The target is an LtfC/p132/Gp6 beta-sandwich domain-containing protein from Rhodococcus, possibly a single domain of it. The site is a set of strands and adjoining loops, with both hydrophobic and charged side chains.

Target sequence: MSTNQIGLTPTECKLVLATGGDFQWTFRYDGGNYPAGSSLYFIVGEDQWDFTISGDTATIKIESAVADLVPTQTRFRLIFKETTTPTTETVIAYGTVTRVGR

Starting nanobody: QVQLQESGGGLVQAGGSLRLSCAASGNTSRILIMGWYRQAPGKEREFVAGILPAGLTNYADSVKGRFTISRDNAKNTVYLQMNSLKPEDTAVYYCAVSLSFGGTGFENFDYWGQGTQVTVSS

The predicted pose of the binder on its target:
């Protein structure tokens, strides 16, 4: 993702959490490594869920013991932050949690 | 409702290249993830690649370094550039989209295309 994506509209979507299940995603950066000092994270309610970035790969795993505590309809955002001057924060997606159990 | 139409499949020699395209139509404003799956005869459908609107991607290990996914958000179209093709890449390739982040990654796709055949001969 470039540091300047003028006109990009964040996607409204659901964050689906299955009771008893982990939440895990992996994303690679287009064209090489994630920029130095960048971060990728969800804000879920008042909590921040960080991806671990290594090279071109960002991975998040939220264990079920943590994910199960999040109520349905909790608001979330997915944010990519770059250390430009000033810092650039891009909202990639936003919406609410939908909890499924079965 | 989202409709997906794949194109670009065909027969190719091992070592060759193909480019698949998939255009989404209908209620496309909430498409979060666009991606590709494939299914070889007698095998389960397997994830190939996926991409977010912001260009973040994921690939199956078996295609990493050979296949490239890309997306044109204005056209609601996803592409799969397949290079260095091998006979084991022979499959029906399906376009898929998801409207949500769920579970363990690229497992909960909401809409699927009809598939396009890719055949790689030795």
């Amino acid at each position: 993702m470039s540091t300047n994506q003028i006109g990009l509209t964040p996607t409204e979507c659901k964050l689906v959490l299955a009771t008893g299940g982990d939440f895990q995603w992996t994303f690679r950066y287009d064209g090489g490594n994630y920029p130095a000092g960048s971060s990728l994270y969800f804000i879920v309610g008042e909590d921040q869920w960080d991806f671990t970035i290594s090279g071109d790969t960002a991975t998040i795993k939220i264990e079920s013991a943590v994910a199960d505590l999040v109520p349905t309809q909790t608001r979330f955002r997915l944010i990519f932050k770059e250390t430009t001057t000033p810092t650039t924060e891009t909202v990639i997606a936003y919406g609410t949690v939908t909890r499924v159990g079965r | 409702q989202v409709q997906l139409q794949e194109s670009g499949g065909g027969l190719v020699q091992a070592g060759g290249s193909l480019r698949l395209s998939c255009a989404a139509s209908g209620n496309t404003s909430r498409i979060l993830i666009m991606g590709w799956y494939r299914q070889a005869p007698g095998k389960e459908r397997e994830f190939v690649a996926g991409i977010l609107p912001a260009g973040l991607t994921n690939y199956a290990d078996s295609v990493k370094g050979r296949f490239t996914i890309s997306r044109d958000n204005a056209k609601n179209t996803v592409y799969l550039q397949m290079n260095s093709l091998k006979p084991e890449d022979t499959a029906v390739y399906y376009c898929a989209v998801s409207l949500s982040f769920g579970g363990t990654g690229f497992e909960n796709f909401d809409y699927w295309g009809q598939g396009t055949q890719v055949t790689v001969s030795s």

Numbering runs sequentially along each chain, not by an antibody scheme. All structures and binding effects here are computed, not measured. Each mutant is built from and compared with the incumbent, the best design so far. Changed residues always belong to the binder.

What happens with lysine in place of Arg30, serine in place of Asn58 and serine in place of Phe101? Arg30 forms a salt bridge with target Glu12, and Asn58 hydrogen-bonds to the backbone of target Thr26. Phe101, in CDR3, sits in a target pocket including Trp25, Phe27, Phe42 and Leu78. Predicted binding is greatly reduced, and no reliable pose emerges. Emptying that hydrophobic pocket is the likeliest cause.

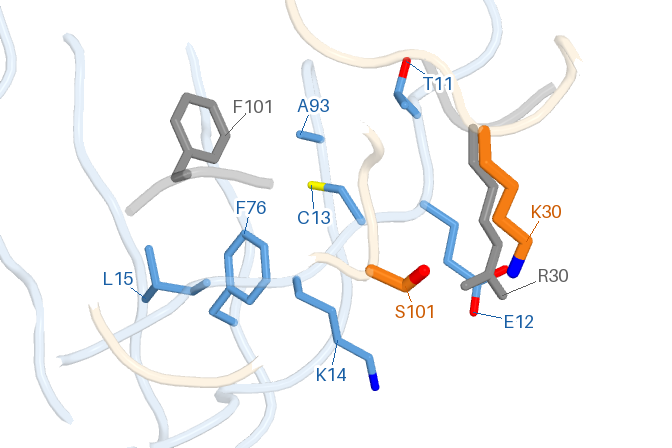
Ser in place of Phe101 and Lys in place of Arg30, laid on the earlier pose near target Glu12, Cys13 and Phe76, with old side chains gray, new ones orange and target residues blue. The close-ups each come from a single predicted structure, whose polar contacts are dashed; the description keeps to bonds found in a majority of the models.

How do serine in place of Ala54 and aspartate in place of Asn58 fare? These CDR2 residues touch target Ile92 and Thr26, respectively. The mutant is superior by the score and becomes the incumbent. Ser54 still meets Ile92, while Asp58 stays against Thr26 without the hydrogen bond. These contacts do not explain the gain, though negative charge near target Arg28 may help.

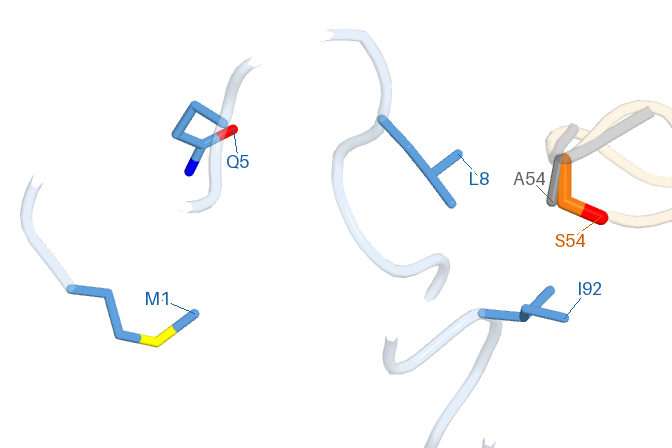
Ser in place of Ala54, with target Leu8 and Ile92.

What about asparagine in place of Ser54, serine in place of Gly55 and valine in place of Leu56? Ser54 touches target Ile92, Gly55 grazes target Asp30, and Leu56 nestles among target Phe27, Tyr29, Tyr34 and Leu40. The set is predicted to be strongly deleterious, leaving the binding mode uncertain. Valine may be too short to fill leucine's hydrophobic niche.

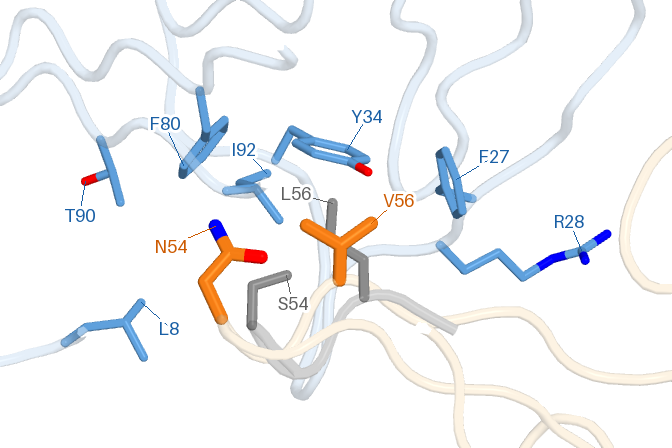
Val in place of Leu56 and Asn in place of Ser54, with target Phe27, Tyr34 and Ile92.

Suppose the binder has glutamate in place of Ile31, threonine in place of Ser100 and tyrosine in place of Phe106? Ile31 skims target Thr11, Ser100 rests on target Lys14, and Phe106 lies against target Trp25 and Phe27. This is computed to be highly unfavorable, with no dependable placement. Tyrosine's hydroxyl may suit that aromatic surface poorly, but the other changes could be responsible.

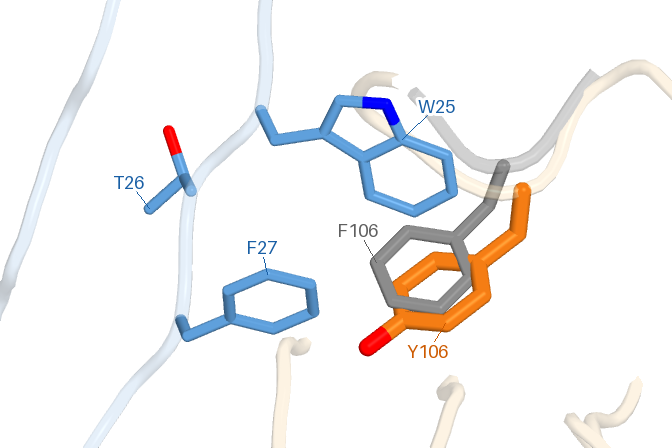
Tyr in place of Phe106, laid on the earlier pose beside target Trp25 and Phe27.

What follows from glutamate in place of Thr57 and alanine in place of Ser98? Thr57 pairs backbone to backbone with target Arg28, while Ser98 has no lasting target contact. The pair is expected to enhance affinity and is carried forward. Glu57 keeps the pairing and adds packing against target Arg28 and Asp30, perhaps outweighing repulsion from the latter. Ala98 stays off the interface, and binder Phe101 loses touch with target Phe23.

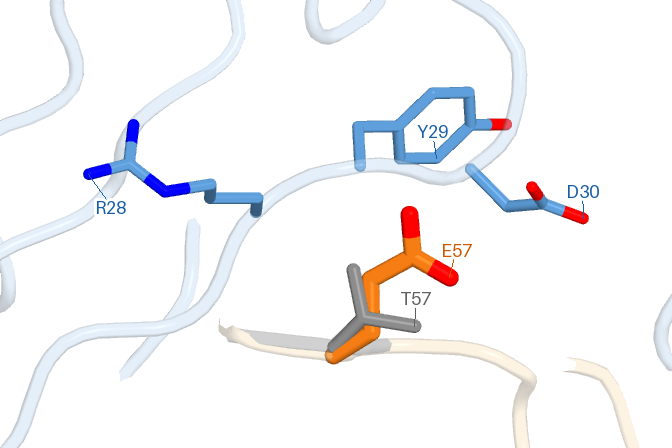
Glu in place of Thr57, with target Arg28, Tyr29 and Asp30.

How does a mutant do with glycine in place of Arg30, glutamine in place of Gly55 and methionine in place of Phe101? Arg30 pairs with target Glu12, Gly55 brushes target Arg28 and Asp30, and Phe101 fills the pocket. Predicted binding is reduced. The salt bridge disappears and Gln55 adds little. Met101 keeps the backbone hydrogen bonds to target Lys14 and Val16 but misses target Cys13, Phe76 and Ala93, suggesting that a flexible chain fills the pocket less well than a ring.

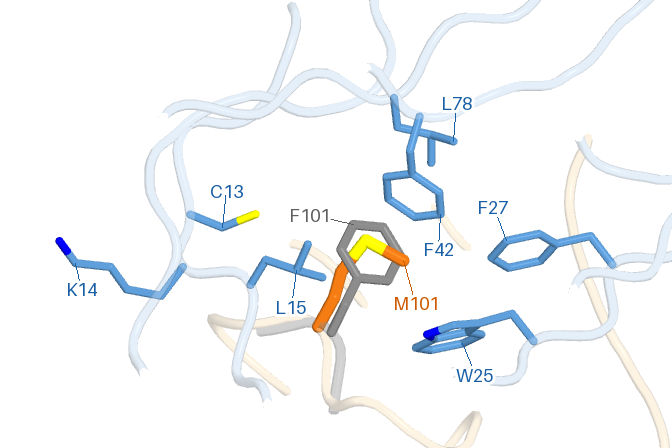
Met in place of Phe101, with target Trp25, Phe27, Phe42 and Leu78.

What is the effect of valine in place of Phe101 and leucine in place of Phe106? Both phenylalanines contact target Trp25 and Phe27. The mutant is far inferior by the score and cannot be placed with confidence. Hydrophobicity alone seems insufficient here, probably because the smaller side chains cover less of the aromatic surface.

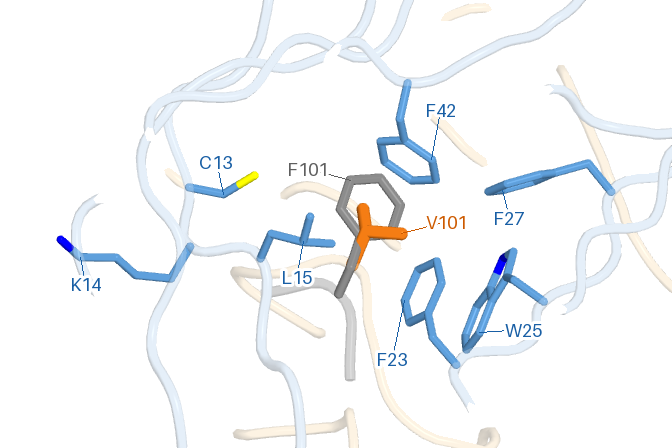
Val in place of Phe101, with target Trp25, Phe27 and Phe42.

And phenylalanine in place of Leu32, with leucine in place of Phe101? Leu32, in CDR1, lies on target Thr11 and Cys13, both near the pocket Phe101 occupies. The exchange is expected to reduce affinity. Phe32 additionally reaches target Ala93, but Leu101 packs only against target Leu15, Trp25 and Phe42. Binder Arg30 and Leu56 also lose some packing. A ring at the rim apparently cannot make up for one inside.

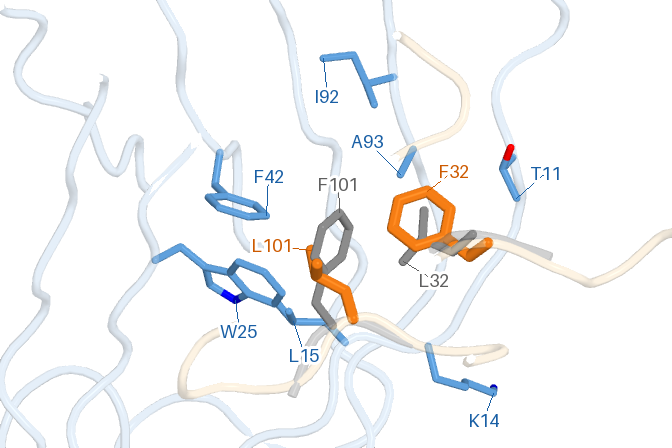
Leu in place of Phe101 and Phe in place of Leu32, with target Thr11, Trp25, Phe42 and Ala93.

What results from phenylalanine in place of Leu99, phenylalanine in place of Gly102 and lysine in place of Gly105? Leu99 grazes target Cys13 and Lys14, while the backbones of Gly102 and Gly105 hydrogen-bond to target Trp25 and Gln24, respectively. The combination is computed to be unfavorable. Phe99 remains peripheral and Phe102 reaches target Val16 and Val100, but those hydrogen bonds vanish, as does binder Gly103's bond to target Gln24. The lost backbone pairing probably outweighs the new packing.

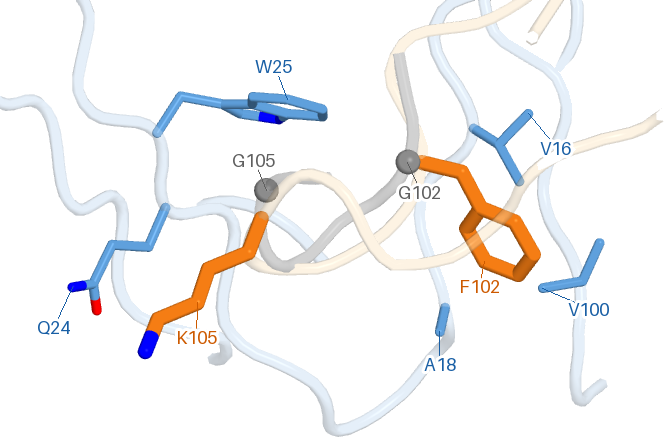
Phe in place of Gly102 and Lys in place of Gly105, with target Val16, Gln24 and Trp25.

How about threonine in place of Ser100 and alanine in place of Phe101? Ser100 leans on target Lys14, next to Phe101 in its pocket. Predicted binding is sharply reduced, and no convincing complex forms. A methyl group would leave the pocket nearly empty, although threonine may share the blame.

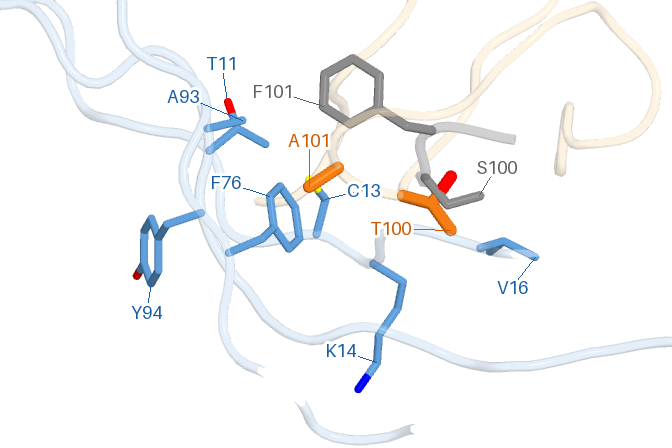
Ala in place of Phe101 and Thr in place of Ser100, laid on the earlier pose near target Lys14, Phe76 and Ala93.

What do glutamine in place of Leu52 and valine in place of Gly55 do? Leu52 contacts target Phe27, and Gly55 lies just within reach of target Arg28 and Asp30. They are predicted to be severely deleterious, with the pose unresolved. A polar amide may be a poor partner for Phe27, and branched valine may strain the CDR2 turn.

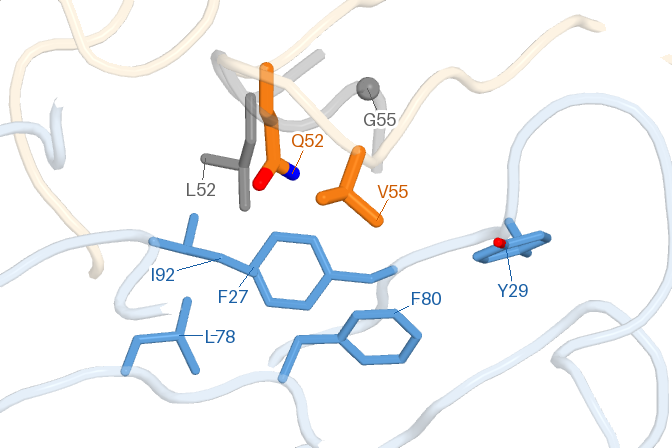
Val in place of Gly55 and Gln in place of Leu52, with target Phe27, Tyr29 and Ile92.

Where do valine in place of Glu57, lysine in place of Ser100 and asparagine in place of Gly105 lead? The old residues meet target Arg28 and Asp30, Lys14, and Gln24, respectively. By the score, the mutant is much inferior. Yet Val57 keeps its contacts, Lys100 adds target Val16, and Asn105 adds target Trp25 and a hydrogen bond to the backbone of target Thr26. The contacts do not account for the loss, though lysine beside target Lys14 could be repulsive.

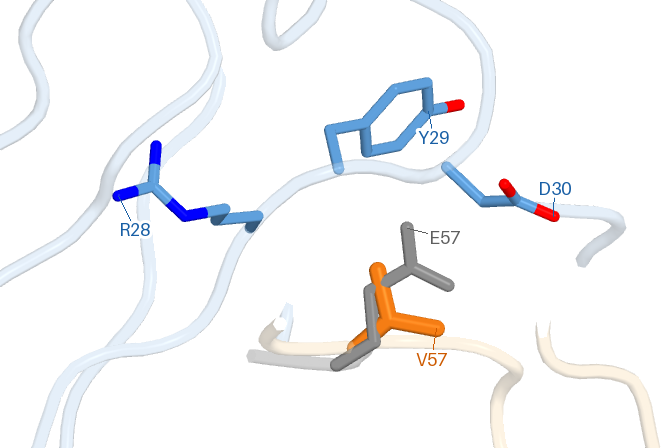
Val in place of Glu57, with target Arg28, Tyr29 and Asp30.

What comes of arginine in place of Ile33, threonine in place of Ser54 and leucine in place of Gly55? Ile33 touches target Trp25, Ser54 touches target Ile92, and Gly55 skirts target Arg28 and Asp30. These changes are expected to reduce affinity greatly, and no trustworthy pose is found. Burying a charge beside Trp25 may be costly, as may crowding CDR2.

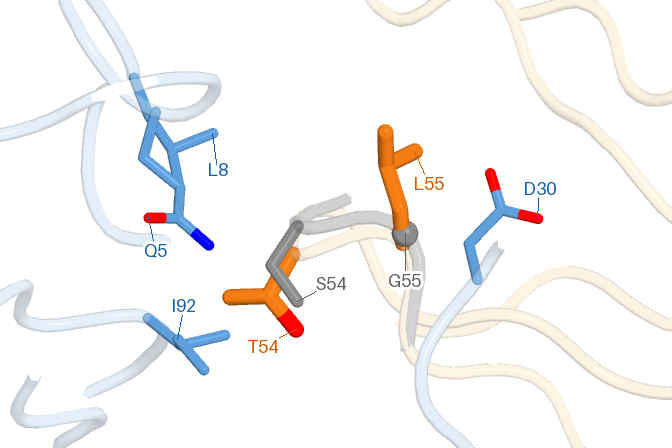
Thr in place of Ser54 and Leu in place of Gly55, laid on the earlier pose near target Asp30 and Ile92.

What happens with histidine in place of Arg30, tyrosine in place of Gly102 and glutamate in place of Thr104? Arg30 forms its salt bridge with target Glu12, Gly102 hydrogen-bonds to target Trp25, and Thr104 brushes target Asp22 and Gln24. The set is predicted to be beneficial, giving a new incumbent. His30 trades the salt bridge for a hydrogen bond to Glu12's backbone, and Glu104 only grazes Gln24. Tyr102 covers target Val16, and binder Phe101 regains target Phe23. Unlike in the Phe102 mutant, the backbone bonds survive, which may let the added packing pay off.

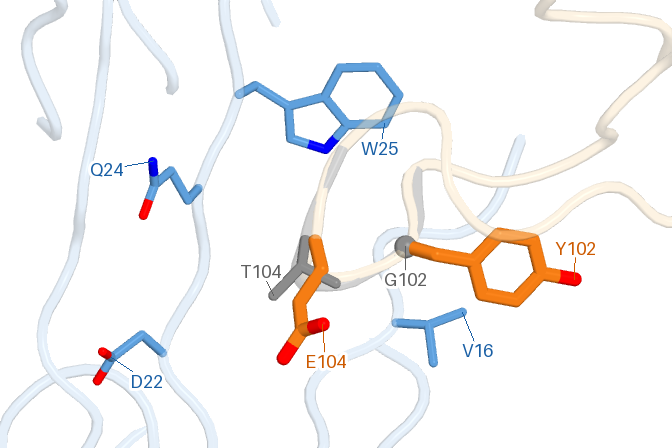
Tyr in place of Gly102 and Glu in place of Thr104, with target Val16, Gln24 and Trp25.

How do leucine in place of Ile31 and serine in place of Asp58 compare? Ile31 only skims target Thr11, while Asp58 by now forms a salt bridge with target Arg28. The pair is computed to be very unfavorable. Leu31 remains marginal and Ser58 merely grazes target Thr26. The lost charge pair is the likely cause, even though binder Tyr59 now touches Arg28.

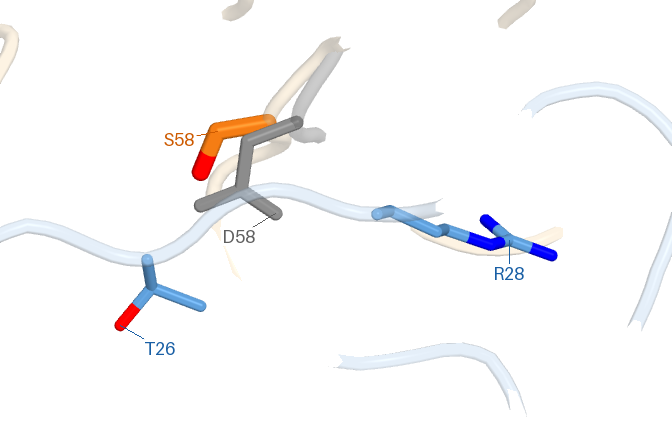
Ser in place of Asp58, with target Thr26 and Arg28.

What about glycine in place of Leu56 and isoleucine in place of Tyr102? Leu56 sits among target Phe27, Tyr29, Tyr34 and Leu40, and Tyr102 covers target Val16. Predicted binding is heavily reduced, with no credible pose. Glycine would vacate the CDR2 niche, and branched isoleucine may disturb CDR3's backbone pairing.

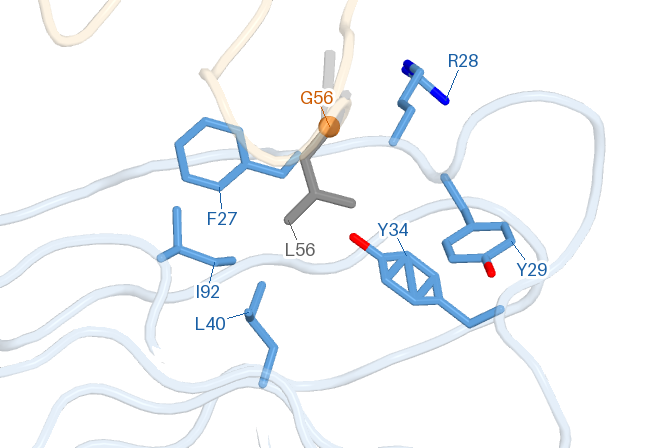
Gly in place of Leu56, laid on the earlier pose near target Phe27, Tyr29, Tyr34 and Leu40.

The best design overall carries His30, Ser54, Glu57, Asp58, Ala98, Tyr102 and Glu104. It is far superior to the start by the score, and its interface is confidently predicted.

Final nanobody: QVQLQESGGGLVQAGGSLRLSCAASGNTSHILIMGWYRQAPGKEREFVAGILPSGLEDYADSVKGRFTISRDNAKNTVYLQMNSLKPEDTAVYYCAVALSFYGEGFENFDYWGQGTQVTVSS

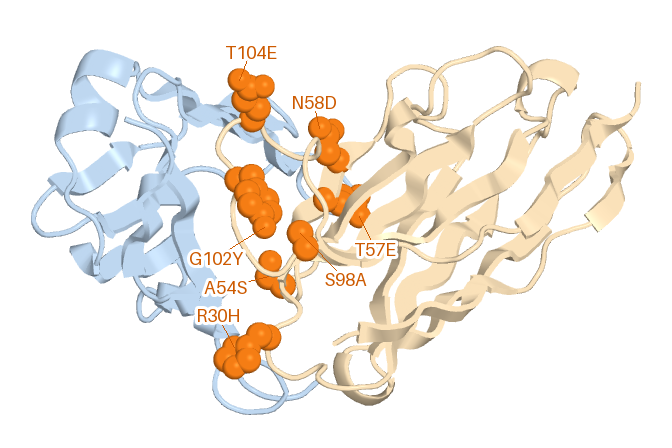
The final complex, with the target pale blue, the binder pale orange and side chains that differ from the start as orange spheres.

No change was tested alone, so the preferences of single positions are inferred. The predictions favor phenylalanine at binder position 101, filling the pocket lined by target Trp25, Phe27, Phe42 and Leu78, and leucine at 56 in the niche by target Tyr29 and Tyr34. Nonpolar Ile33, Leu52 and Phe106 on the binder cover target Trp25 and Phe27. CDR3 should keep its backbone bonds to target Lys14, Val16 and Gln24, with binder Tyr102 over Val16. Acidic residues at binder positions 57 and 58 appear to suit target Arg28, and binder His30 can engage target Glu12.

The predictions disfavor smaller side chains at binder positions 56 and 101, polar ones at 33 and 52, and loss of the charge at 58. Every mutant replacing binder Gly55, Ser100 or Gly105 also fares worse, so these are best kept small.